The target is a DUF4265 domain-containing protein from Pseudomonadota, or possibly one domain of it.

Target sequence: MSAEKVMFALDIENGWPPVSAEGAWCKRINGNYKLVNAPFFIPDLAYGDIFSAIPDEVNEHIFEFEVIKESGHSVIWVMNNNDIDTTFFIDMLKKLGCKVETLNQFSLMSVDVPPELDLDALDPLLDLHEKQGLEYAFPVWRHGD

The starting binder is an antibody Fv: VH: QVQLQESGPGLVKPSETLSLTCTVSGFYKYRSWGHWVRQAPGKGLEWLGVIDQGGRTSYNTPFTSRLTISVDTSKNQFSLKLSSVTAADTAVYYCARSLYSRFNHWGQGTLVTVSS VL: EIVLTQSPDFQSVTPKEKVTITCRASQSVGNRLHWYQQKPDQSPKLLIKHASQLLSGIPSRFSGSGSGTDFTLTINSLEAEDAATYYCQQKHENTWTFGQGTKLEIK

Structure prediction before any mutation:
Amino acid sequence: MSAEKVMFALDIENGWPPVSAEGAWCKRINGNYKLVNAPFFIPDLAYGDIFSAIPDEVNEHIFEFEVIKESGHSVIWVMNNNDIDTTFFIDMLKKLGCKVETLNQFSLMSVDVPPELDLDALDPLLDLHEKQGLEYAFPVWRHGD
Amino acid sequence: QVQLQESGPGLVKPSETLSLTCTVSGFYKYRSWGHWVRQAPGKGLEWLGVIDQGGRTSYNTPFTSRLTISVDTSKNQFSLKLSSVTAADTAVYYCARSLYSRFNHWGQGTLVTVSS
Amino acid sequence: EIVLTQSPDFQSVTPKEKVTITCRASQSVGNRLHWYQQKPDQSPKLLIKHASQLLSGIPSRFSGSGSGTDFTLTINSLEAEDAATYYCQQKHENTWTFGQGTKLEIK
């Protein structure tokens, strides 16, 4: 089943997010959707999640959704306001098994964190680059104890 | 850089409500675990509670009847209310942020004295 | 609820000596045991994460070991600036707890 781009309406609050809609790649699964990319602005949704939603009649945008089955993936949002060279950071994330997508016009990265990823390897990488000036948010965190 | 700063009254009367606010700067202010930790004079660190990225709370057992932690994402703040205070609640109160299981950022701390 | 018990509560030490601080958990916490340093009138500072992982910028004289229930923080050659109170900390389910602290002073 090929992926299709599904539009999500975003609630802008105090200038964030900087856009009113985000397109995300999804597959149709038994009348539901499966997310197949890491979102930049959609909170509470991660790669591989199965969710239900009803697109609106006019623009076919999703205003509300419900996660039916969590995939166990987590999401990290990375802001690079200081224009730090992120080549090594991205290479290491990919070697750990993360998927990384960038949105350079907003100095953002979205990082998919697979459930089997070794957190002991990830944490030093995040700590190092935070000290160099990257900032992180954790819109979805499903990695347990 | 993420920075946390406590604010609120430094003196609270017995039986009243202690109220503190933590202001968070940087990108993390939208999705993080926000904690309150206190330290009575000459004593160790005591975890009070947390509010998570979804607004859910968890409180240390002795405080479940008196403690409320809340978040105001539009102001990049999370807050502590501790009701029915006594002199035993005199402490330095820290707000802190955790990355999963550990505290990676701390506020400067603010002394709150409970006295008539 | 997991209780963390540190030993000793207090230790007076000579510079250049080796210092060992222990933390015992009432039940297994795997490797999710973290160490903090707190100097007088300062906020705590994360020193070691996940039992043995030194944070960037922490001097190599600090080390941590252990897993399960028994953990150790070691300072191999004490410096005067290491005089502080040290805490272990864990998370289990939705509860974070600290050990009672170990205060180190310089003789």

The site includes a largely hydrophobic strand surface around Trp77, Met79 and Tyr136, a loop bearing Phe138 and Trp141, and an acidic helical stretch from Leu119 to Lys131. Numbering is sequential along each chain, and binder residues are marked VH or VL. Every structure and outcome here is computed, not measured.

## Variant 1: VH F27T, VH Y28E, VL R32H

Together, VH F27T, VH Y28E and VL R32H rank lower than the start. In CDR-H1, VH Phe27 originally lies against the target's Trp77 and Met79, and VH Tyr28 against Tyr136 and Phe138, while VL Arg32 meets Asp145. The replacements cannot be placed reliably. Losing both rings is a plausible cost, but no swap is isolated.

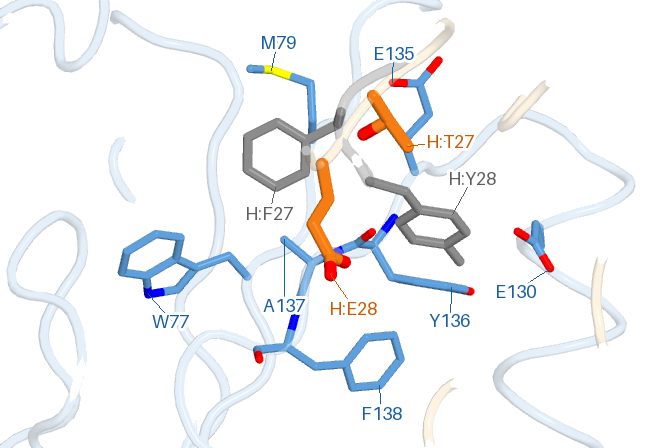
VH Y28E and F27T overlaid on the earlier pose, with old side chains gray, new ones orange and target residues, including Trp77 and Tyr136, blue. These views use one predicted model apiece and draw its polar contacts as dashes; the discussion ignores those that don't recur across predictions.

## Variant 2: VL K91V

VL K91V, in CDR-L3, is inferior by the score. The lysine forms a salt bridge with the target's Asp145. Valine's position is uncertain, but it cannot pair with that charge, which probably explains the drop.

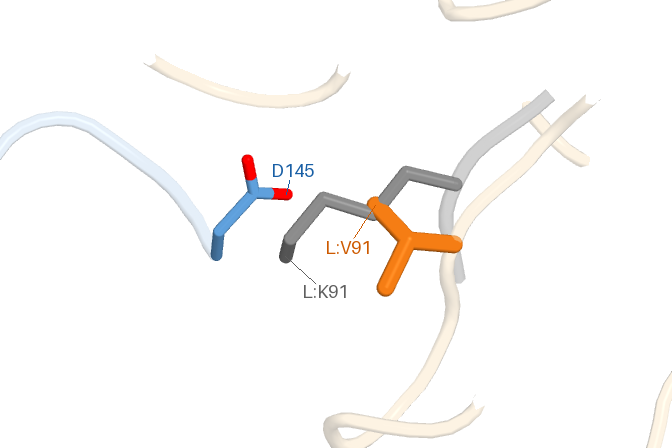
VL K91V beside the target's Asp145.

## Variant 3: VH Y28K

With VH Y28K, the design ranks lower. The tyrosine hydrogen-bonds to the target's Glu130 and rests against Tyr136, Ala137 and Phe138. Lysine has no dependable modelled position, and its charge apparently does not compensate for the ring.

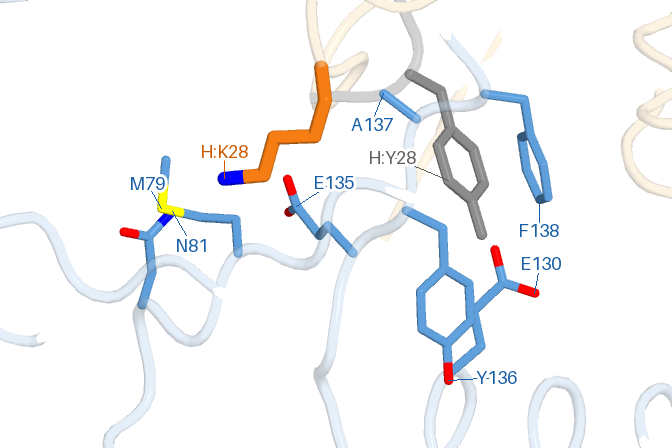
VH Y28K laid onto the earlier pose, near the target's Glu130, Tyr136 and Phe138.

## Variant 4: VH F27Y

Adding a hydroxyl through VH F27Y lowers the ranking. The phenylalanine sits among the target's Trp16, Trp77 and Met79, where a polar group may be costly to bury, though the tyrosine's contacts are unresolved.

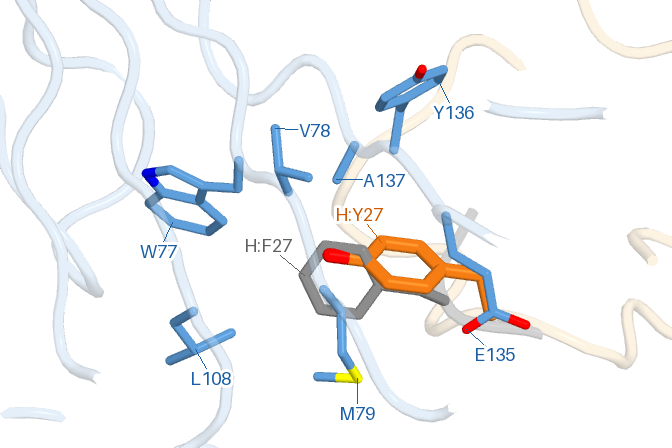
VH F27Y with the target's Trp77, Met79 and Tyr136.

## Variant 5: VH R97V, VH Y100S, VL S56Q

The combination of VH R97V, VH Y100S and VL S56Q is inferior by the score. In CDR-H3, VH Tyr100 leans on the target's Trp141 and His143, whereas VH Arg97 only grazes Phe138, as VL Ser56 in CDR-L2 does Lys131. The lost ring may matter, but the new arrangement is unclear and any swap could contribute.

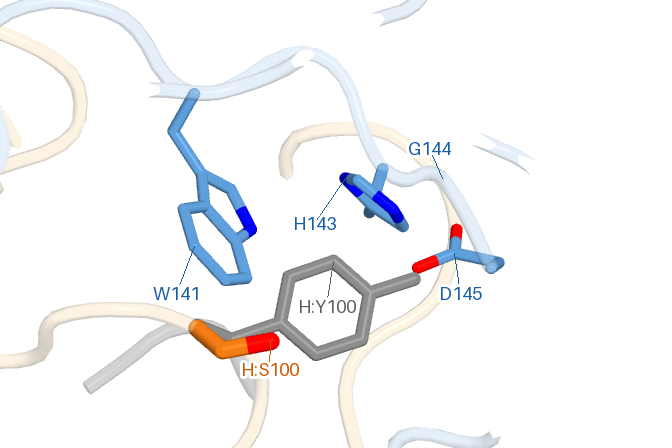
VH Y100S overlaid on the earlier pose, beside the target's Trp141 and His143.

## Variant 6: VH Y28F

VH Y28F ranks higher and becomes the best design so far. The ring gives up its hydrogen bond to the target's Glu130, keeps Tyr136 and Ala137, and now reaches Trp16, Trp77, Val78, Met79 and Leu108. Shedding the hydroxyl seems to let it settle into this hydrophobic patch. Nearby, VH Arg31 trades contact with Pro139 for Ala137, and VH Gln53 gains a hydrogen bond to the target's Pro139 backbone.

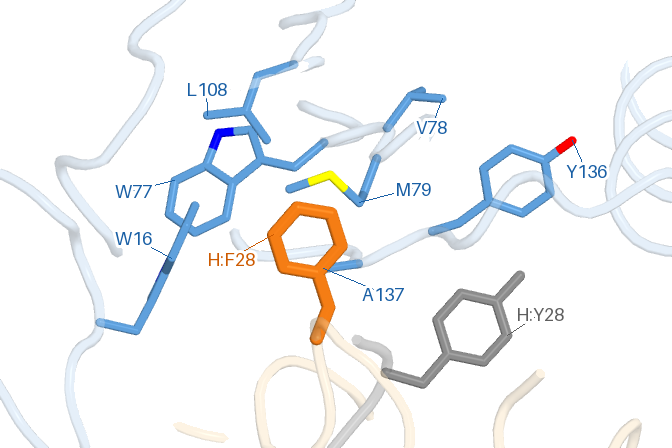
VH Y28F among the target's Trp16, Trp77, Met79 and Leu108.

## Variant 7: VH R31G

Against the new best, VH R31G in CDR-H1 ranks lower. The arginine lies along the target's Trp77 and Ala137 and makes a backbone hydrogen bond with Phe138. Glycine, whose placement is uncertain, could keep that bond, but it offers no side chain and may loosen the loop.

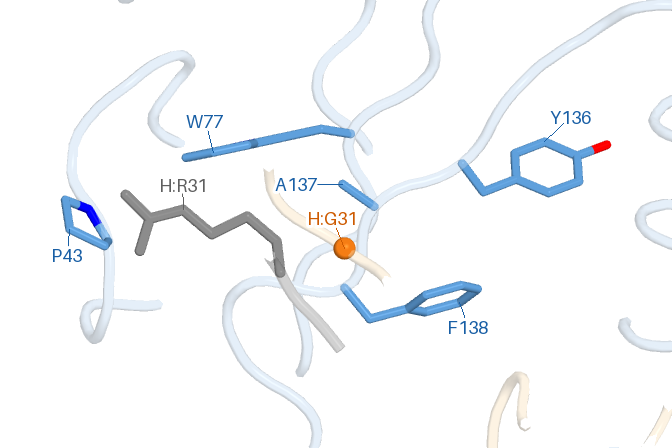
VH R31G near the target's Trp77, Ala137 and Phe138.

## Variant 8: VH F28A

By the score, VH F28A is inferior. No clear pose emerges, but a methyl group is presumably too small to cover the target's Trp77, Met79 and Leu108 as phenylalanine does.

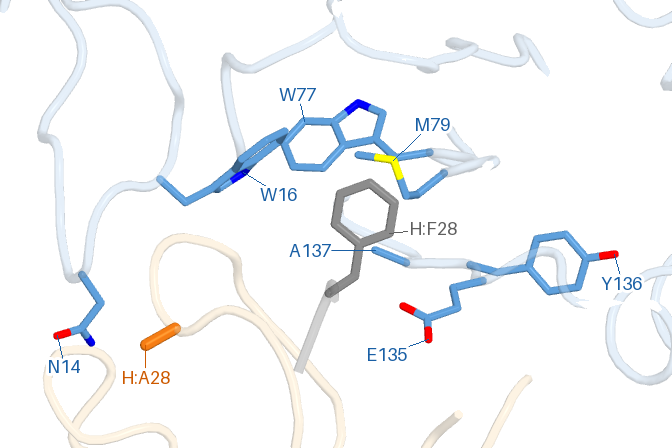
VH F28A laid onto the earlier pose, with the target's Trp77, Met79 and Tyr136.

## Variant 9: VL R32L

The CDR-L1 swap VL R32L ranks far lower. Arginine contacts the target's Asp145, and leucine cannot be located with confidence. Losing positive charge near an acidic surface may hurt, although that contact alone does not explain so large a fall.

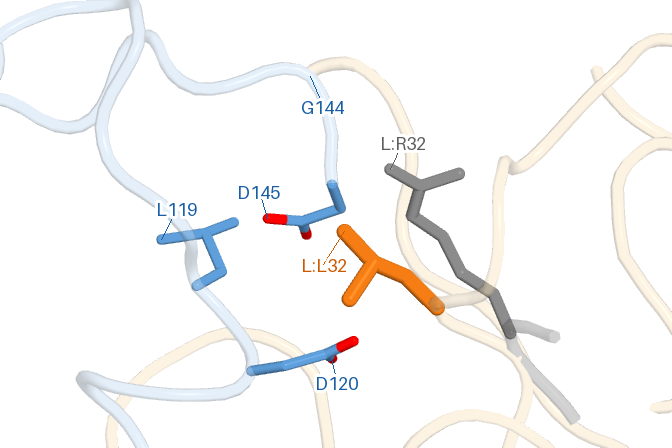
VL R32L near the target's Asp120 and Asp145.

## Variant 10: VH F28E

VH F28E ranks below the best design so far. Glutamate's contacts are unknown, but a carboxylate is probably a poor substitute for a ring lying among the target's Trp77, Met79 and Leu108.

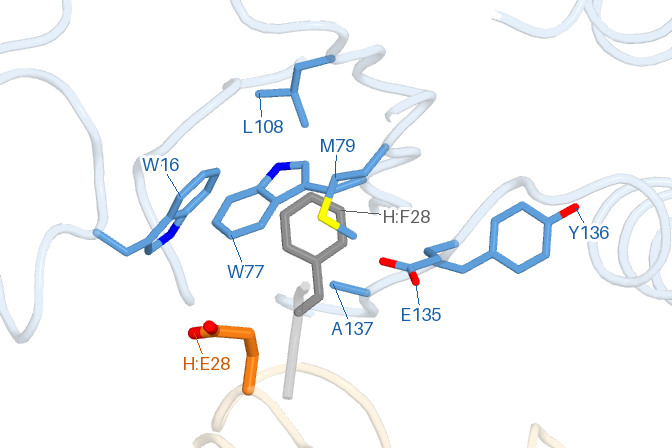
VH F28E with the target's Trp77, Met79 and Leu108.

## Variant 11: VH R31G, VH S58T, VL K91V

Combining VH R31G, VH S58T and VL K91V gives a far inferior score. The swaps remove the arginine lying on the target's Trp77 and the lysine paired with Asp145, while VH Ser58 in CDR-H2 has no stable contact to lose. The resulting pose is uncertain. VH R31G and VL K91V each rank lower alone, so their costs may accumulate.

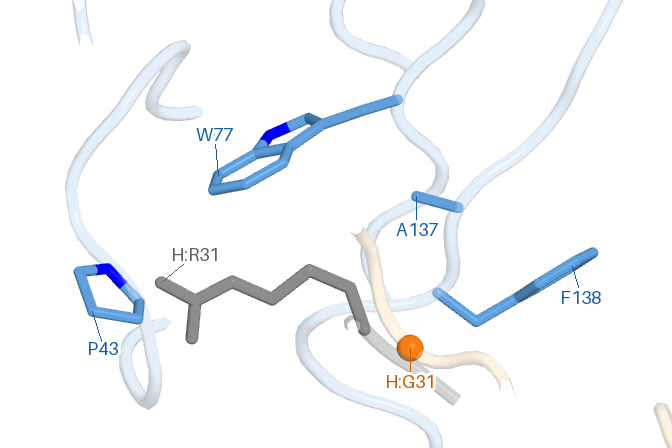
VH R31G beside the target's Pro43, Trp77 and Phe138.

## Variant 12: VL R32Y

With VL R32Y, the ranking is lower. The arginine's contact with the target's Asp145 has no reliably modelled successor. Tyrosine and leucine both fall short here, suggesting that charge matters more than bulk.

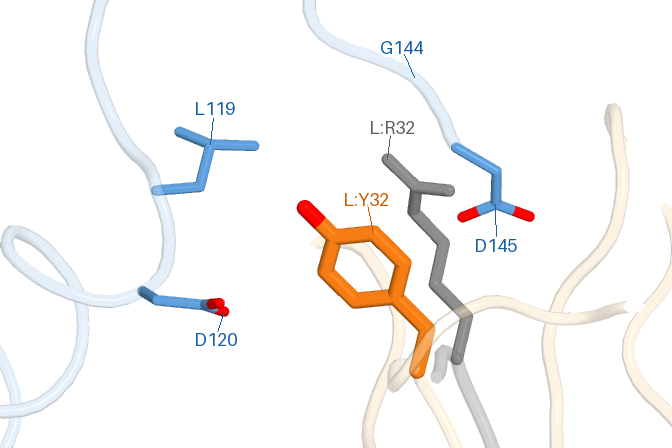
VL R32Y near the target's Asp120 and Asp145.

## Variant 13: VH Q53W

VH Q53W, in CDR-H2, is far inferior by the score. Glutamine hydrogen-bonds to the target's Asp44 and the backbone of Pro139. Tryptophan's position is unresolved, but it may be too bulky and rigid to reproduce those bonds.

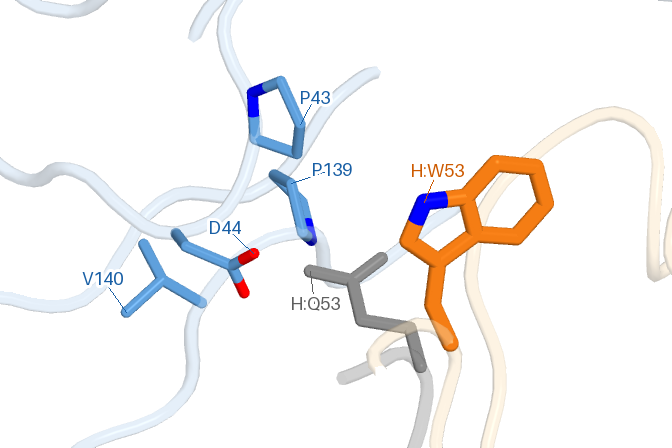
VH Q53W with the target's Asp44 and Pro139.

## Variant 14: VH Y100K

The swap VH Y100K ranks lower. In the best design so far, this tyrosine rests on the target's Leu119 and Trp141. Lysine is not placed with certainty, and its charge likely suits those nonpolar neighbours less well.

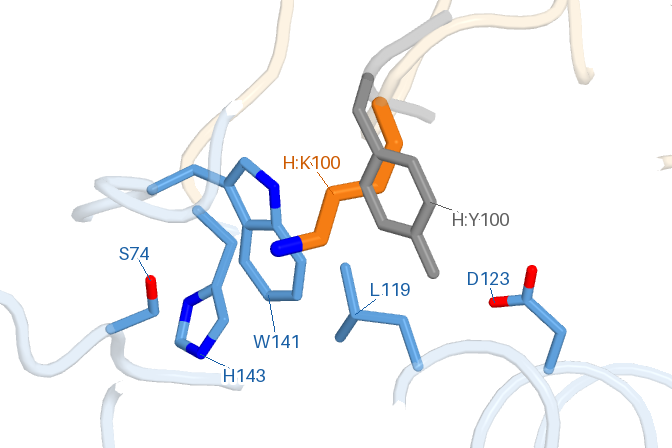
VH Y100K overlaid on the earlier pose, near the target's Leu119 and Trp141.

## Variant 15: VL K49Y

The framework swap VL K49Y is superior by the score and is carried forward with VH Y28F. A salt bridge to the target's Asp127 gives way to glancing contact with Asp123, Pro124 and Asp127, and VH Gln53 loses its hydrogen bond to the Pro139 backbone. These contacts do not explain the gain.

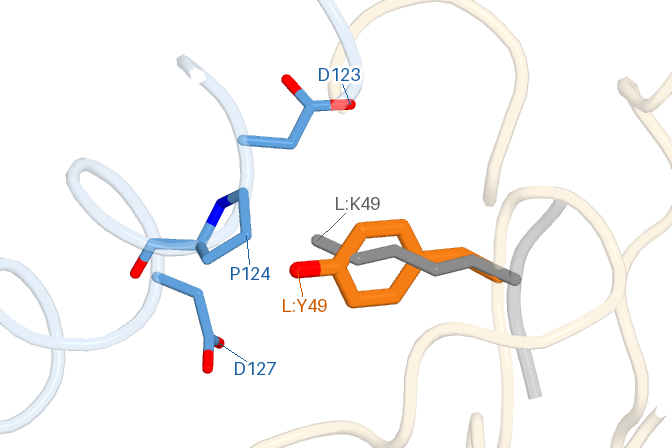
VL K49Y beside the target's Asp123, Pro124 and Asp127.

## Variant 16: VH Y30F, VH S101Y, VL L55D

Made together, VH Y30F, VH S101Y and VL L55D rank far higher, and all are kept. In CDR-H3, where serine had no lasting contact, VH Tyr101 lies against the target's Leu119, Asp120 and Asp123 and hydrogen-bonds to Asp120. In CDR-L2, VL Asp55 exchanges leucine's contact with Asp127 for a salt bridge to the target's Lys131, despite the like charge of Asp127 close by. VH Phe30 loses the tyrosine's faint contact with Trp16.

Elsewhere, VH Lys29 pairs with the target's Glu13, VH Gln53 reaches Trp141 and VH Leu99 reaches Asp127, while VH Arg102, VL Asn31 and VL His50 lose contacts with the helix. The new ring and salt bridges plausibly help, but no single swap can be credited.

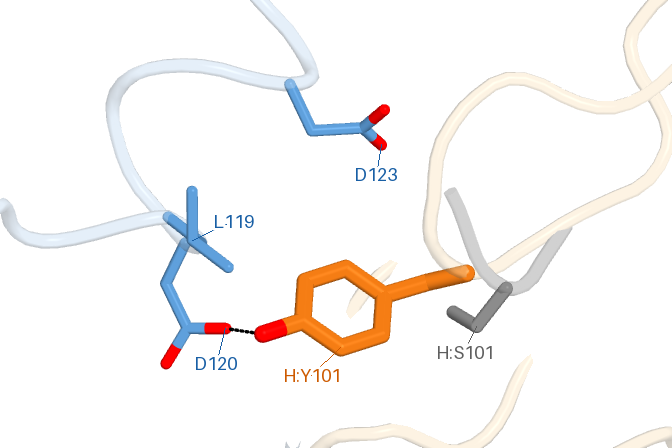
VH S101Y with the old binder laid onto the new pose, beside the target's Leu119, Asp120 and Asp123.

## Variant 17: VH Y100L

VH Y100L ranks higher and is retained. Leucine keeps the contacts with the target's Leu119, Asp123 and Trp141, including a hydrogen bond from its own backbone to Asp123, and adds Leu122. The tyrosine's hydrogen bonds to Gly144 and Asp145 disappear, as do the contacts of VH Lys29 with Glu13, VH Gln53 with Trp141 and the VH Tyr101 packing against Asp120. A closer hydrophobic fit may outweigh these losses.

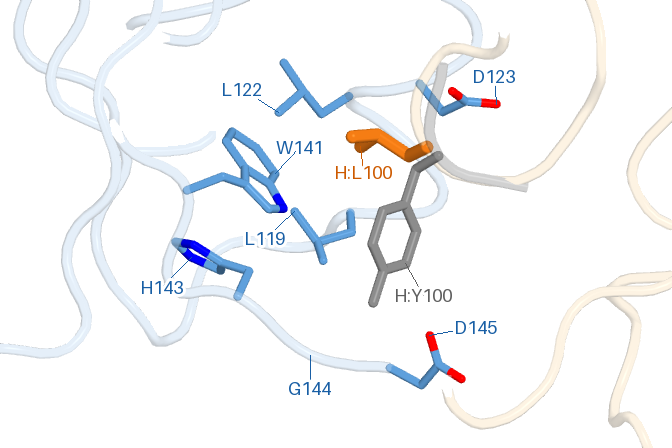
VH Y100L among the target's Leu119, Leu122, Asp123 and Trp141.

## The final design and what the target favors

Variant 17 is the best overall and ranks far higher than the start. It carries VH Y28F, Y30F, Y100L and S101Y, with VL K49Y and L55D.

Final sequence: VH: QVQLQESGPGLVKPSETLSLTCTVSGFFKFRSWGHWVRQAPGKGLEWLGVIDQGGRTSYNTPFTSRLTISVDTSKNQFSLKLSSVTAADTAVYYCARSLLYRFNHWGQGTLVTVSS VL: EIVLTQSPDFQSVTPKEKVTITCRASQSVGNRLHWYQQKPDQSPKLLIYHASQLDSGIPSRFSGSGSGTDFTLTINSLEAEDAATYYCQQKHENTWTFGQGTKLEIK

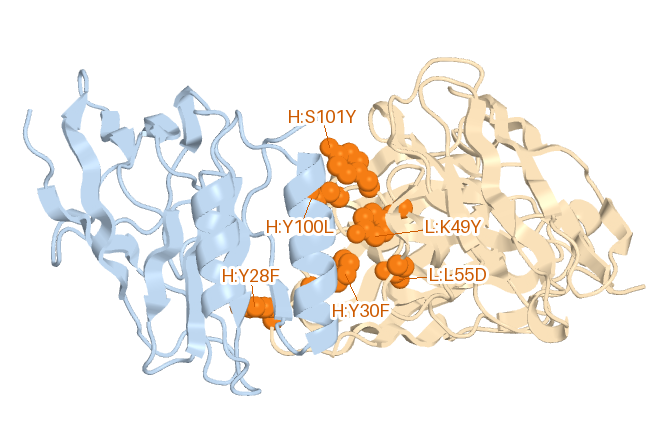
The whole final complex, with the target pale blue, the binder pale orange and side chains that differ from the start as orange spheres.

The final interface is modelled with confidence, and the predictions favor hydrophobic anchors in CDR-H1 and CDR-H3. Phenylalanines at VH 27 and 28 cover the target's Trp16, Trp77 and Met79 region, supported by VH Arg31 along Ala137 and Phe138. Leucine is the preferred residue tried at VH 100, between the target's helix and Trp141, flanked by VH Leu99 and VH Tyr101.

Around these anchors, the predictions favor complementary charges: VL Arg32, now paired with the target's Asp120, VL Lys91 with Asp145, and VL Asp55 with Lys131. The evidence for VL Asp55 and VH Tyr101 comes only from a combined variant. Not every salt bridge needs keeping, since tyrosine outranks lysine at VL 49.

For predicted binding, the choices to avoid are ring hydroxyls at VH 27 and 28, small or charged residues at VH 28, glycine at VH 31, tryptophan at VH 53, lysine at VH 100, and loss of the positive charge at VL 32 or 91.